# Notes on a nanobody interface with an OmpA family protein

The target is an OmpA family protein from bacteria.

Target sequence: MKKVNTSAKNIFFVTGSAKLQPKSFKALNEVAAILKEDANLKLDIEGHTDNTGTDKINVPLSQNRAKSVFDYLVNKGGIDAGRLSSEGYGSSKPVADNKTAKGRGLNRRVEMKLKYY

Starting nanobody: QVQLVESGGGSVQAGGSLRLSCAASGYSLKYFPRGWFRQAPGKEREGVAALSARGGSTYYADSVKGRFTVSLDNAKNTVYLQMNSLKPEDTALYYCAAWFLLSWNLLAPSNVQYWGQGTQVTVSA

Co-folded model of the target and the binder:
Amino acid sequence: MKKVNTSAKNIFFVTGSAKLQPKSFKALNEVAAILKEDANLKLDIEGHTDNTGTDKINVPLSQNRAKSVFDYLVNKGGIDAGRLSSEGYGSSKPVADNKTAKGRGLNRRVEMKLKYY
Amino acid sequence: QVQLVESGGGSVQAGGSLRLSCAASGYSLKYFPRGWFRQAPGKEREGVAALSARGGSTYYADSVKGRFTVSLDNAKNTVYLQMNSLKPEDTALYYCAAWFLLSWNLLAPSNVQYWGQGTQVTVSA
Repeated sequence: MKKVNTSAKNIFFVTGSAKLQPKSFKALNEVAAILKEDANLKLDIEGHTDNTGTDKINVPLSQNRAKSVFDYLVNKGGIDAGRLSSEGYGSSKPVADNKTAKGRGLNRRVEMKLKYY
Repeated sequence: QVQLVESGGGSVQAGGSLRLSCAASGYSLKYFPRGWFRQAPGKEREGVAALSARGGSTYYADSVKGRFTVSLDNAKNTVYLQMNSLKPEDTALYYCAAWFLLSWNLLAPSNVQYWGQGTQVTVSA
């Protein structure tokens, strides 16, 4: 029986950087379109890393990555900054096993939590 | 507040069909990826089927592919699971779910923002 393919990673950064790769833009433009369709929506943007390195490195990297997404939505997406938040959590909120390369890759992510007021 | 309510569960013989419905009350969920999980006794909750926010992409567990179909009716704020060719192994409590926007793992429970209460499906040999 084949494993369930449940992963859809949509936001990519240059390695070790907060610079967005262009392949992320389609997904981000879709987010912007949703936010423009319904002015009552807000979006919380959360940056996360795996557990390699220290909090001194991981927290700023994750914050900067969340901020890059925030800035894209404001500057390219035309979304009012007051509808968005960005925060970096470093490695504090893993979703997969950091002991494996696959798990670390899943933990290196940006989450976008859509909210109404 | 948003509430998800499943219906359509029940008992059926192997080879039979059931259609589950999940109606949302409160805000429209048309912007959320939506779908279904299930949990058999003594097992972890597992993803069954999911749709992207606007229904453009579907995802299925390998164990149900070709037998189950997930669909949306956004006007009714409702997601459906059509289950055909049911097997005893499909016996479980089935949960409706709505995921965070742009969730990277649509069948992982950690990415779910809203859960339903569950509806029981029992498939006898």

Everything said here about structure or binding is a computational prediction; none of it is an assay result.

## The Y116 contact and the CDR3 loop

The first candidate carries two edits, Y27I in CDR1 and L101W in CDR3, counting residues straight along the chain rather than by an antibody scheme. Computed for Y27I with L101W: weaker binding to the target than the starting design. In that design, the binder's Y27 rests against the target's Y116, near the end of a strand, while L101 sits against I34 on a helix and L114 on a strand. With both edits in, the model settles on no reliable placement, so neither new side chain can be assigned a contact. Tryptophan is much bulkier than leucine and may not fit the space L101 fills, but the two edits came together and the blame can't be divided. The starting design remains the running best.

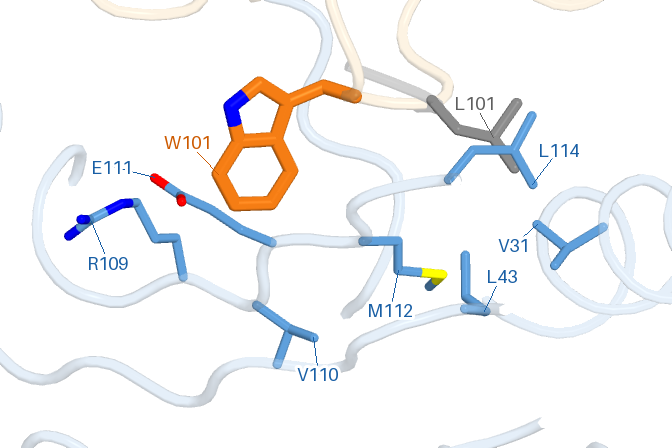
Close-up of L101W laid onto the earlier design's pose, with the old side chain gray, the new one orange and target residues V31, L43, R109, V110, E111, M112 and L114 blue. Dashes in these pictures mark polar contacts in a single prediction; some don't hold up in repeat predictions, and the text doesn't count them.

The next candidate pairs Y27L in CDR1 with L107G in CDR3. After Y27L and L107G, the binder is predicted to bind tighter than the starting design. L27 still rests against the target's Y116, now through a smaller, purely aliphatic side chain. At 107, leucine's contact with the target's V4 disappears, since glycine has no side chain to make it. The contacts alone don't show where the gain comes from, and the pair can't yet be separated. Both edits are carried forward.

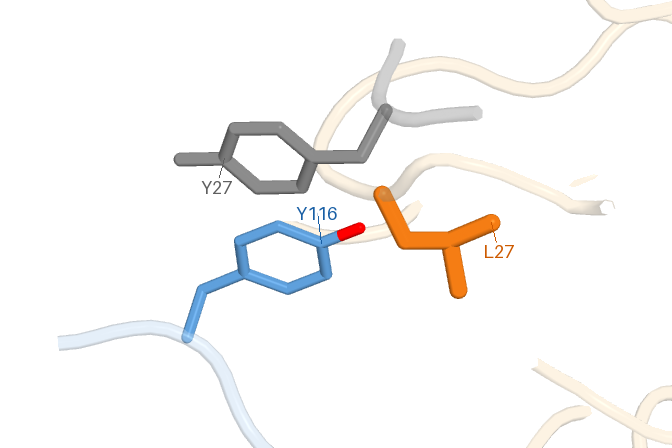
Close-up of Y27L beside the target's Y116.

L27Y now puts the tyrosine back at 27 while G107 stays. Introduced into this binder, L27Y is predicted to be a setback for binding. The running best has L27 against the target's Y116; with tyrosine there, the model gives no dependable placement to read contacts from. This isolates position 27: with G107 present, leucine is preferred to tyrosine. One plausible reason is that the smaller, nonpolar side chain is easier to accommodate beside Y116. L27 stays.

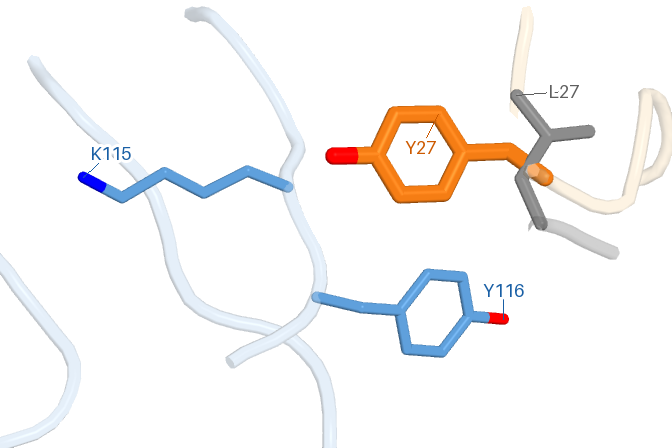
Close-up of L27Y with the target's K115 and Y116.

A108L lengthens a small side chain further along CDR3. Computed for A108L: tighter binding to the target than the running best. A108 has no steady contact with the target, whereas L108 reaches the target's L106, a helix residue. Nearby, the binder's S110 also gains a contact with the target's V95. Leucine offers more nonpolar surface than alanine, which probably suits a leucine partner. This is a single edit, so the predicted gain belongs to it, and L108 joins the running best.

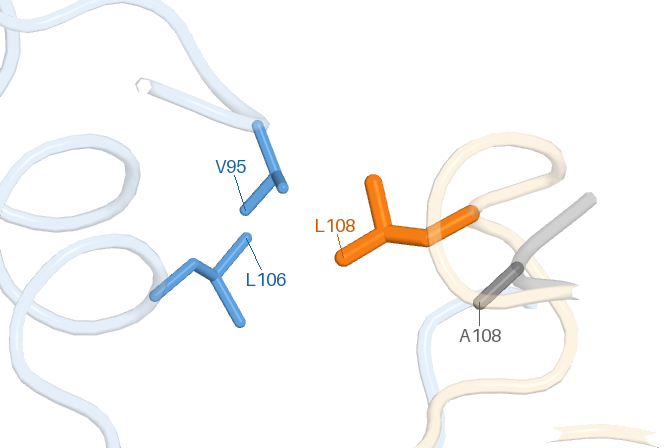
Close-up of A108L with the target's V95 and L106.

## Y31 and the middle of CDR3

Y31W exchanges one large aromatic residue in CDR1 for another. After Y31W, the binder is predicted to bind much more loosely than the running best. Y31 lies against the target's I34, E37, D38, L41 and L114, a patch that mixes nonpolar and acidic residues. With tryptophan, the predicted pose is too uncertain to assign contacts. Tryptophan is larger and lacks tyrosine's hydroxyl, and either difference could matter here. Y31 stays.

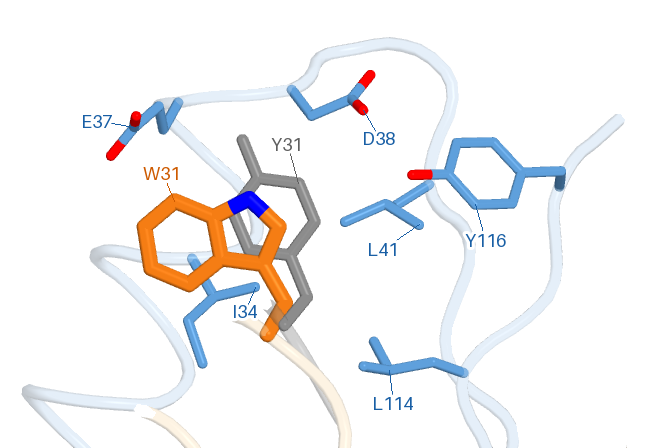
Close-up of Y31W with the target's I34, E37, D38, L41, L114 and Y116.

The next candidate combines L27Y in CDR1 with N105G in CDR3. Introduced into this binder, L27Y with N105G is predicted to be a severe setback for binding. In the running best, the side chain of N105 hydrogen-bonds to the backbone of the target's N5 and touches N5 and S7. Glycine gives all of this up, and Y27 loses its steady contact with Y116. The whole binder shifts: F100 and L102 gain backbone hydrogen bonds with L114 and M112, and L101 reaches E111, but S28 loses its backbone hydrogen bond to Y116 and F100 leaves E111 and K113. Losing asparagine's polar side chain may contribute, though L27Y is already unfavorable alone, so the share due to N105G is unknown. Neither edit is kept.

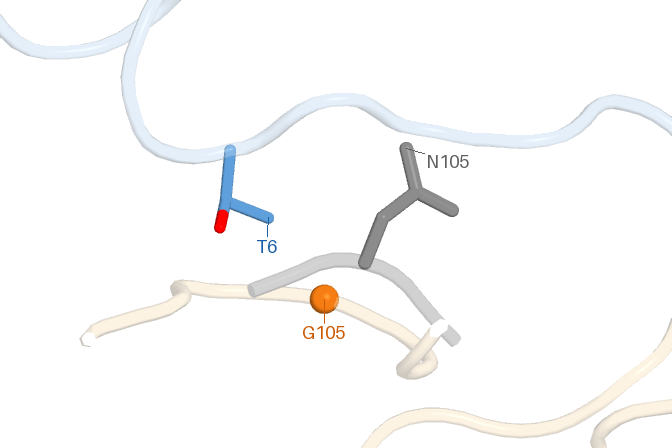
Close-up of N105G near the target's T6, with the old binder laid onto the new pose.

L101M and N105Y both fall in CDR3. Computed for L101M with N105Y: weaker binding to the target than the running best. M101 keeps every contact of L101, namely V31, I34, M112 and L114, plus the backbone hydrogen bond with M112. Y105 behaves differently: it drops the hydrogen bond to N5's backbone and spreads over V4, S7, A8, K9 and L106 of the target, while L108 loses its contact with that same L106. More contacts at one position evidently don't guarantee a better candidate. The lost polar bond is a possible cause, but the edits aren't separated. L101 and N105 stay.

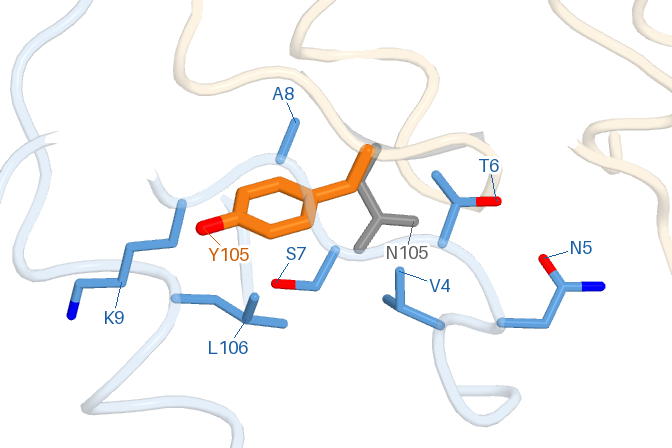
Close-up of N105Y with the target's V4, N5, T6, S7, A8, K9 and L106.

L101G removes the side chain at 101 altogether. After L101G, the binder is expected to bind much more loosely than the running best. L101 touches V31 and I34 on the helix side and M112 and L114 on the strand side, and its backbone pairs with M112. With glycine, the prediction yields no trustworthy pose. The likely reason is the loss of nonpolar bulk among these mostly nonpolar neighbors. L101 stays.

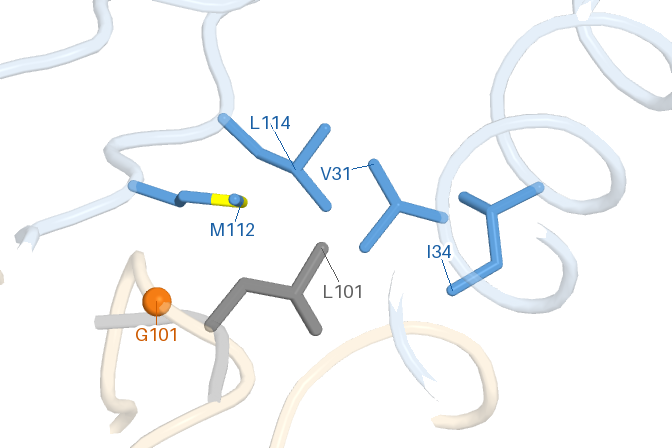
Close-up of L101G laid onto the earlier design's pose, with the target's V31, I34, M112 and L114.

## From the edge of CDR1 to CDR2

L27Y returns, this time beside S28T. Introduced into this binder, L27Y with S28T is predicted to be a setback for binding. Y27 keeps the contact with the target's Y116, and T28 keeps the backbone hydrogen bond to the same residue. The only listed loss is farther off, where L101 no longer touches M112. These contacts explain little of the result, and the effect of S28T can't be isolated. L27 and S28 stay.

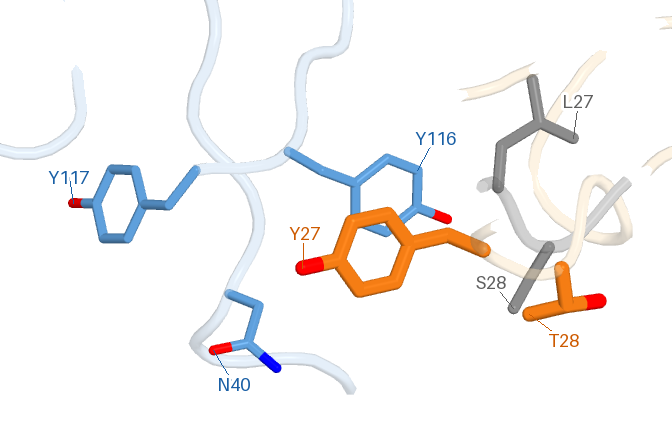
Close-up of L27Y and S28T with the target's N40, Y116 and Y117.

L27V in CDR1 and L102F in CDR3 come together next. Computed for L27V with L102F: weaker binding to the target than the running best. V27 still meets Y116. L102 sits among the target's I11, A27, V31 and M112; F102 keeps the last three but exchanges I11 for N10, and L101 loses I34. Trading a nonpolar neighbor for a polar one may suit an aromatic ring poorly, but valine could equally be responsible. L27 and L102 stay.

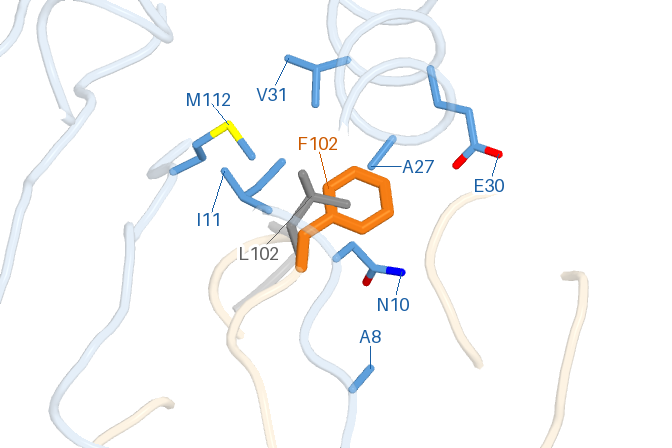
Close-up of L102F with the target's A8, N10, I11, A27, E30, V31 and M112.

R54Q removes a positive charge from CDR2. After R54Q, the binder is predicted to bind about as before. R54 touches the target's I34 and forms a salt bridge with E37, a helix residue. Q54 is uncharged, so the salt bridge goes, leaving only a marginal contact with I34; L101 also loses M112. The contacts don't explain why these losses cost so little. With no predicted advantage, the edit isn't carried forward, and R54 stays.

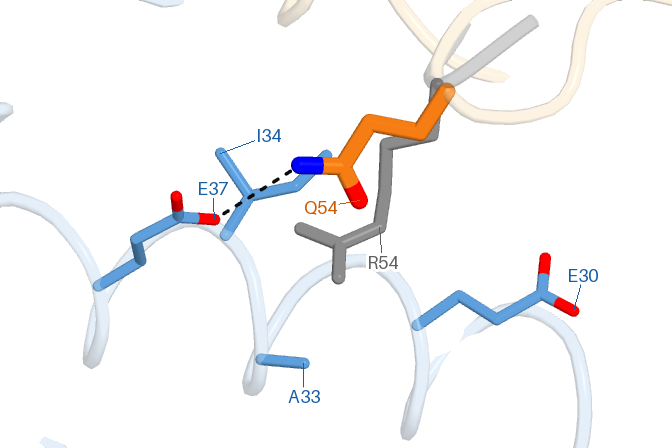
Close-up of R54Q with the target's E30, A33, I34 and E37.

## CDR3 over the target's N-terminal loop

S103N enlarges a polar side chain in CDR3. Introduced into this binder, S103N is predicted to be a large improvement for binding. The side chain of S103 hydrogen-bonds to the backbone of the target's V110. That of N103 instead bonds to the backbone of N10 and I11, in the loop near the target's start, and also touches K9 and I11. The backbone at 103 pairs with A8, and N111 gains a hydrogen bond to E111. L101 gives up I34 and M112, so the gain has a price. Asparagine's longer polar side chain probably suits this loop backbone better than serine's. N103 joins the running best.

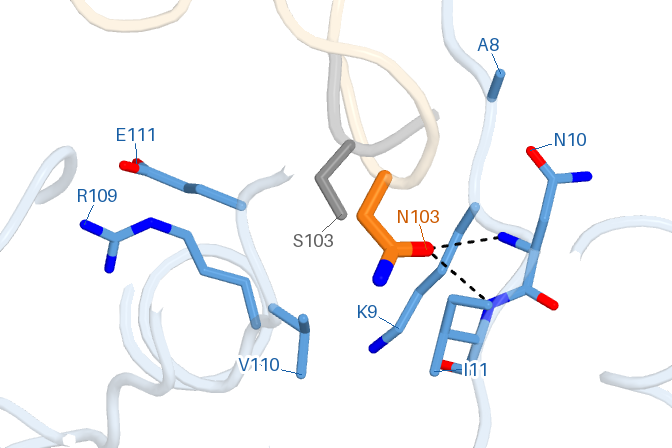
Close-up of S103N with the target's A8, K9, N10, I11, R109, V110 and E111.

W104S replaces the large aromatic residue next door. Computed for W104S: much weaker binding to the target than the running best. W104 lies against the target's A8, with a backbone hydrogen bond to it; S104 keeps only a faint contact with T6. The pose shifts, and F100 and L101 gain contacts along the E111 to L114 strand, but Y59 leaves T6, F100 leaves E111 and L101 leaves V31. Serine is too small to replace tryptophan's nonpolar surface, which probably helps hold this loop in place. W104 stays.

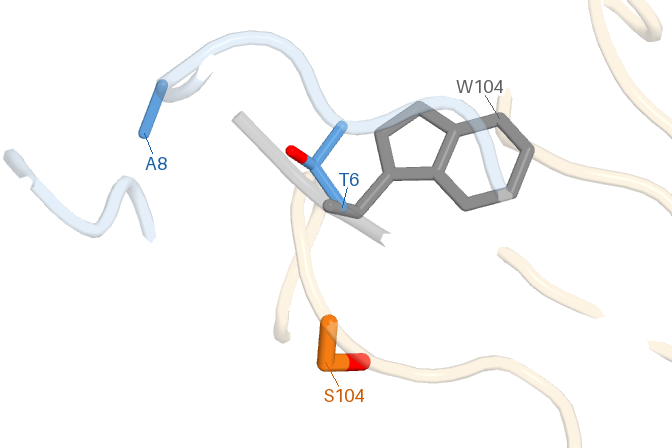
Close-up of W104S with the target's T6 and A8.

## CDR1 and L101 beside N103

Y31F removes just one hydroxyl group. After Y31F, the binder is predicted to bind much more loosely than the running best. F31 still lies against I34, E37, D38 and L41, as Y31 does. The visible losses are in CDR3: L102 leaves N10, while N103 loses its backbone hydrogen bond with A8 and its contact with K9. The missing hydroxyl, close to two acidic residues, is a plausible cause, and tryptophan lacks it too. Y31 stays.

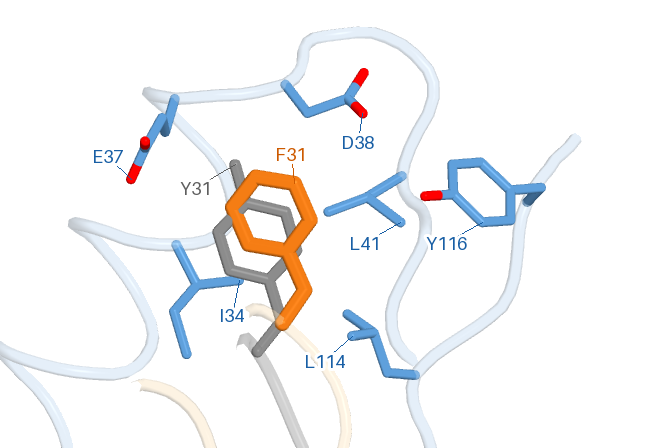
Close-up of Y31F with the target's I34, E37, D38, L41, L114 and Y116.

G26A and F32I both alter CDR1. Introduced into this binder, G26A with F32I is predicted to be a severe setback for binding. Residue 26 makes only a glancing contact with Y116 before and after, and I32 still meets L114 as F32 does. F100 gains M112, but N103 loses its backbone hydrogen bond with A8, its contact with K9 and its side-chain bond to I11's backbone. Isoleucine lacks phenylalanine's flat ring, which may matter, but G26A is not ruled out. G26 and F32 stay.

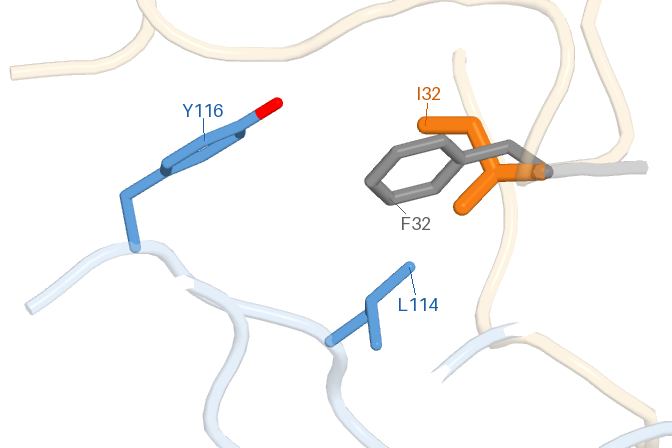
Close-up of F32I with the target's L114 and Y116.

L27Y is now tried alone beside N103. Computed for L27Y: much weaker binding to the target than the running best. Y27 still touches Y116, and L108 gains V95. Elsewhere, R54 leaves I34, and N103 loses both its contact with I11 and its hydrogen bond to that residue's backbone. The local contact survives, so the cost shows up only at a distance, and the contacts don't say how it gets there. L27 stays.

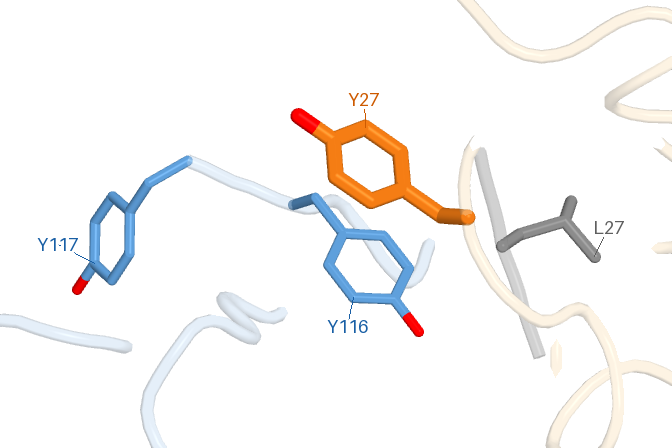
Close-up of L27Y with the target's Y116 and Y117.

L101S puts a small polar side chain at 101. After L101S, the binder is expected to bind much more loosely than the running best. L101 touches V31 and L114 and pairs through its backbone with M112; S101 merely grazes E111 and M112. L102 also leaves N10, and N103 loses A8 and K9. A short polar side chain is probably a poor substitute for leucine against nonpolar V31 and L114. L101 stays.

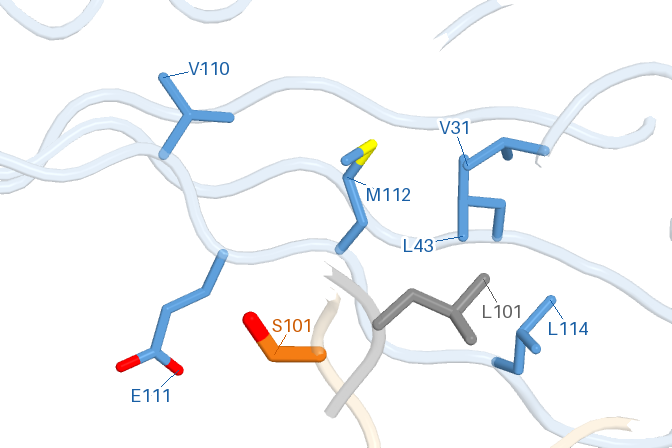
Close-up of L101S with the target's V31, L43, V110, E111, M112 and L114.

The overall best is therefore the candidate that carries Y27L, L107G, A108L and S103N, predicted to bind far better than the starting design.

Best design: QVQLVESGGGSVQAGGSLRLSCAASGLSLKYFPRGWFRQAPGKEREGVAALSARGGSTYYADSVKGRFTVSLDNAKNTVYLQMNSLKPEDTALYYCAAWFLLNWNLGLPSNVQYWGQGTQVTVSA

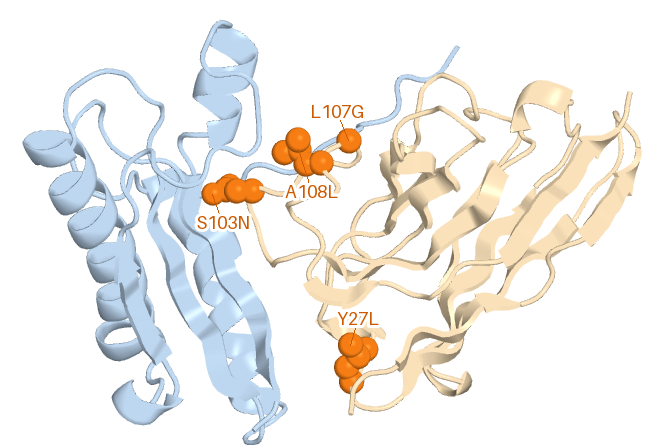
The whole final complex, target pale blue and binder pale orange, with the side chains that differ from the start shown as orange spheres.

## What this target wants from a binder

The predictions favor a nonpolar CDR3 core, anchored on the target's V31, M112 and L114. Position 101 wants leucine: glycine and serine are both predicted to be much worse, and tryptophan and methionine were tried only alongside other edits. L102 extends this core; phenylalanine there is doubtful, but untested alone.

Beside the core, the target's loop from T6 to I11 favors polar reach plus one large aromatic residue. Asparagine at 103 is the clearest gain, and W104 should not be cut down to serine. N105 looks worth keeping, though both of its replacements came with a second edit. Leucine at 108 adds useful nonpolar contact with the target's L106. Glycine at 107 is acceptable in the best design, but its own effect is unknown.

In CDR1, Y31 wants to remain tyrosine beside E37 and D38, since both other aromatics are predicted to fare much worse. Position 27 favors leucine over tyrosine next to Y116; isoleucine and valine remain unresolved. F32 is best left alone until F32I is tested without G26A. R54 can apparently lose its charge at little cost.

The main things to avoid are small or polar replacements at L101, loss of the aromatic bulk at W104, and judging an edit by its local contacts alone. Several candidates keep the contact at the edited position and are still predicted to bind much more loosely.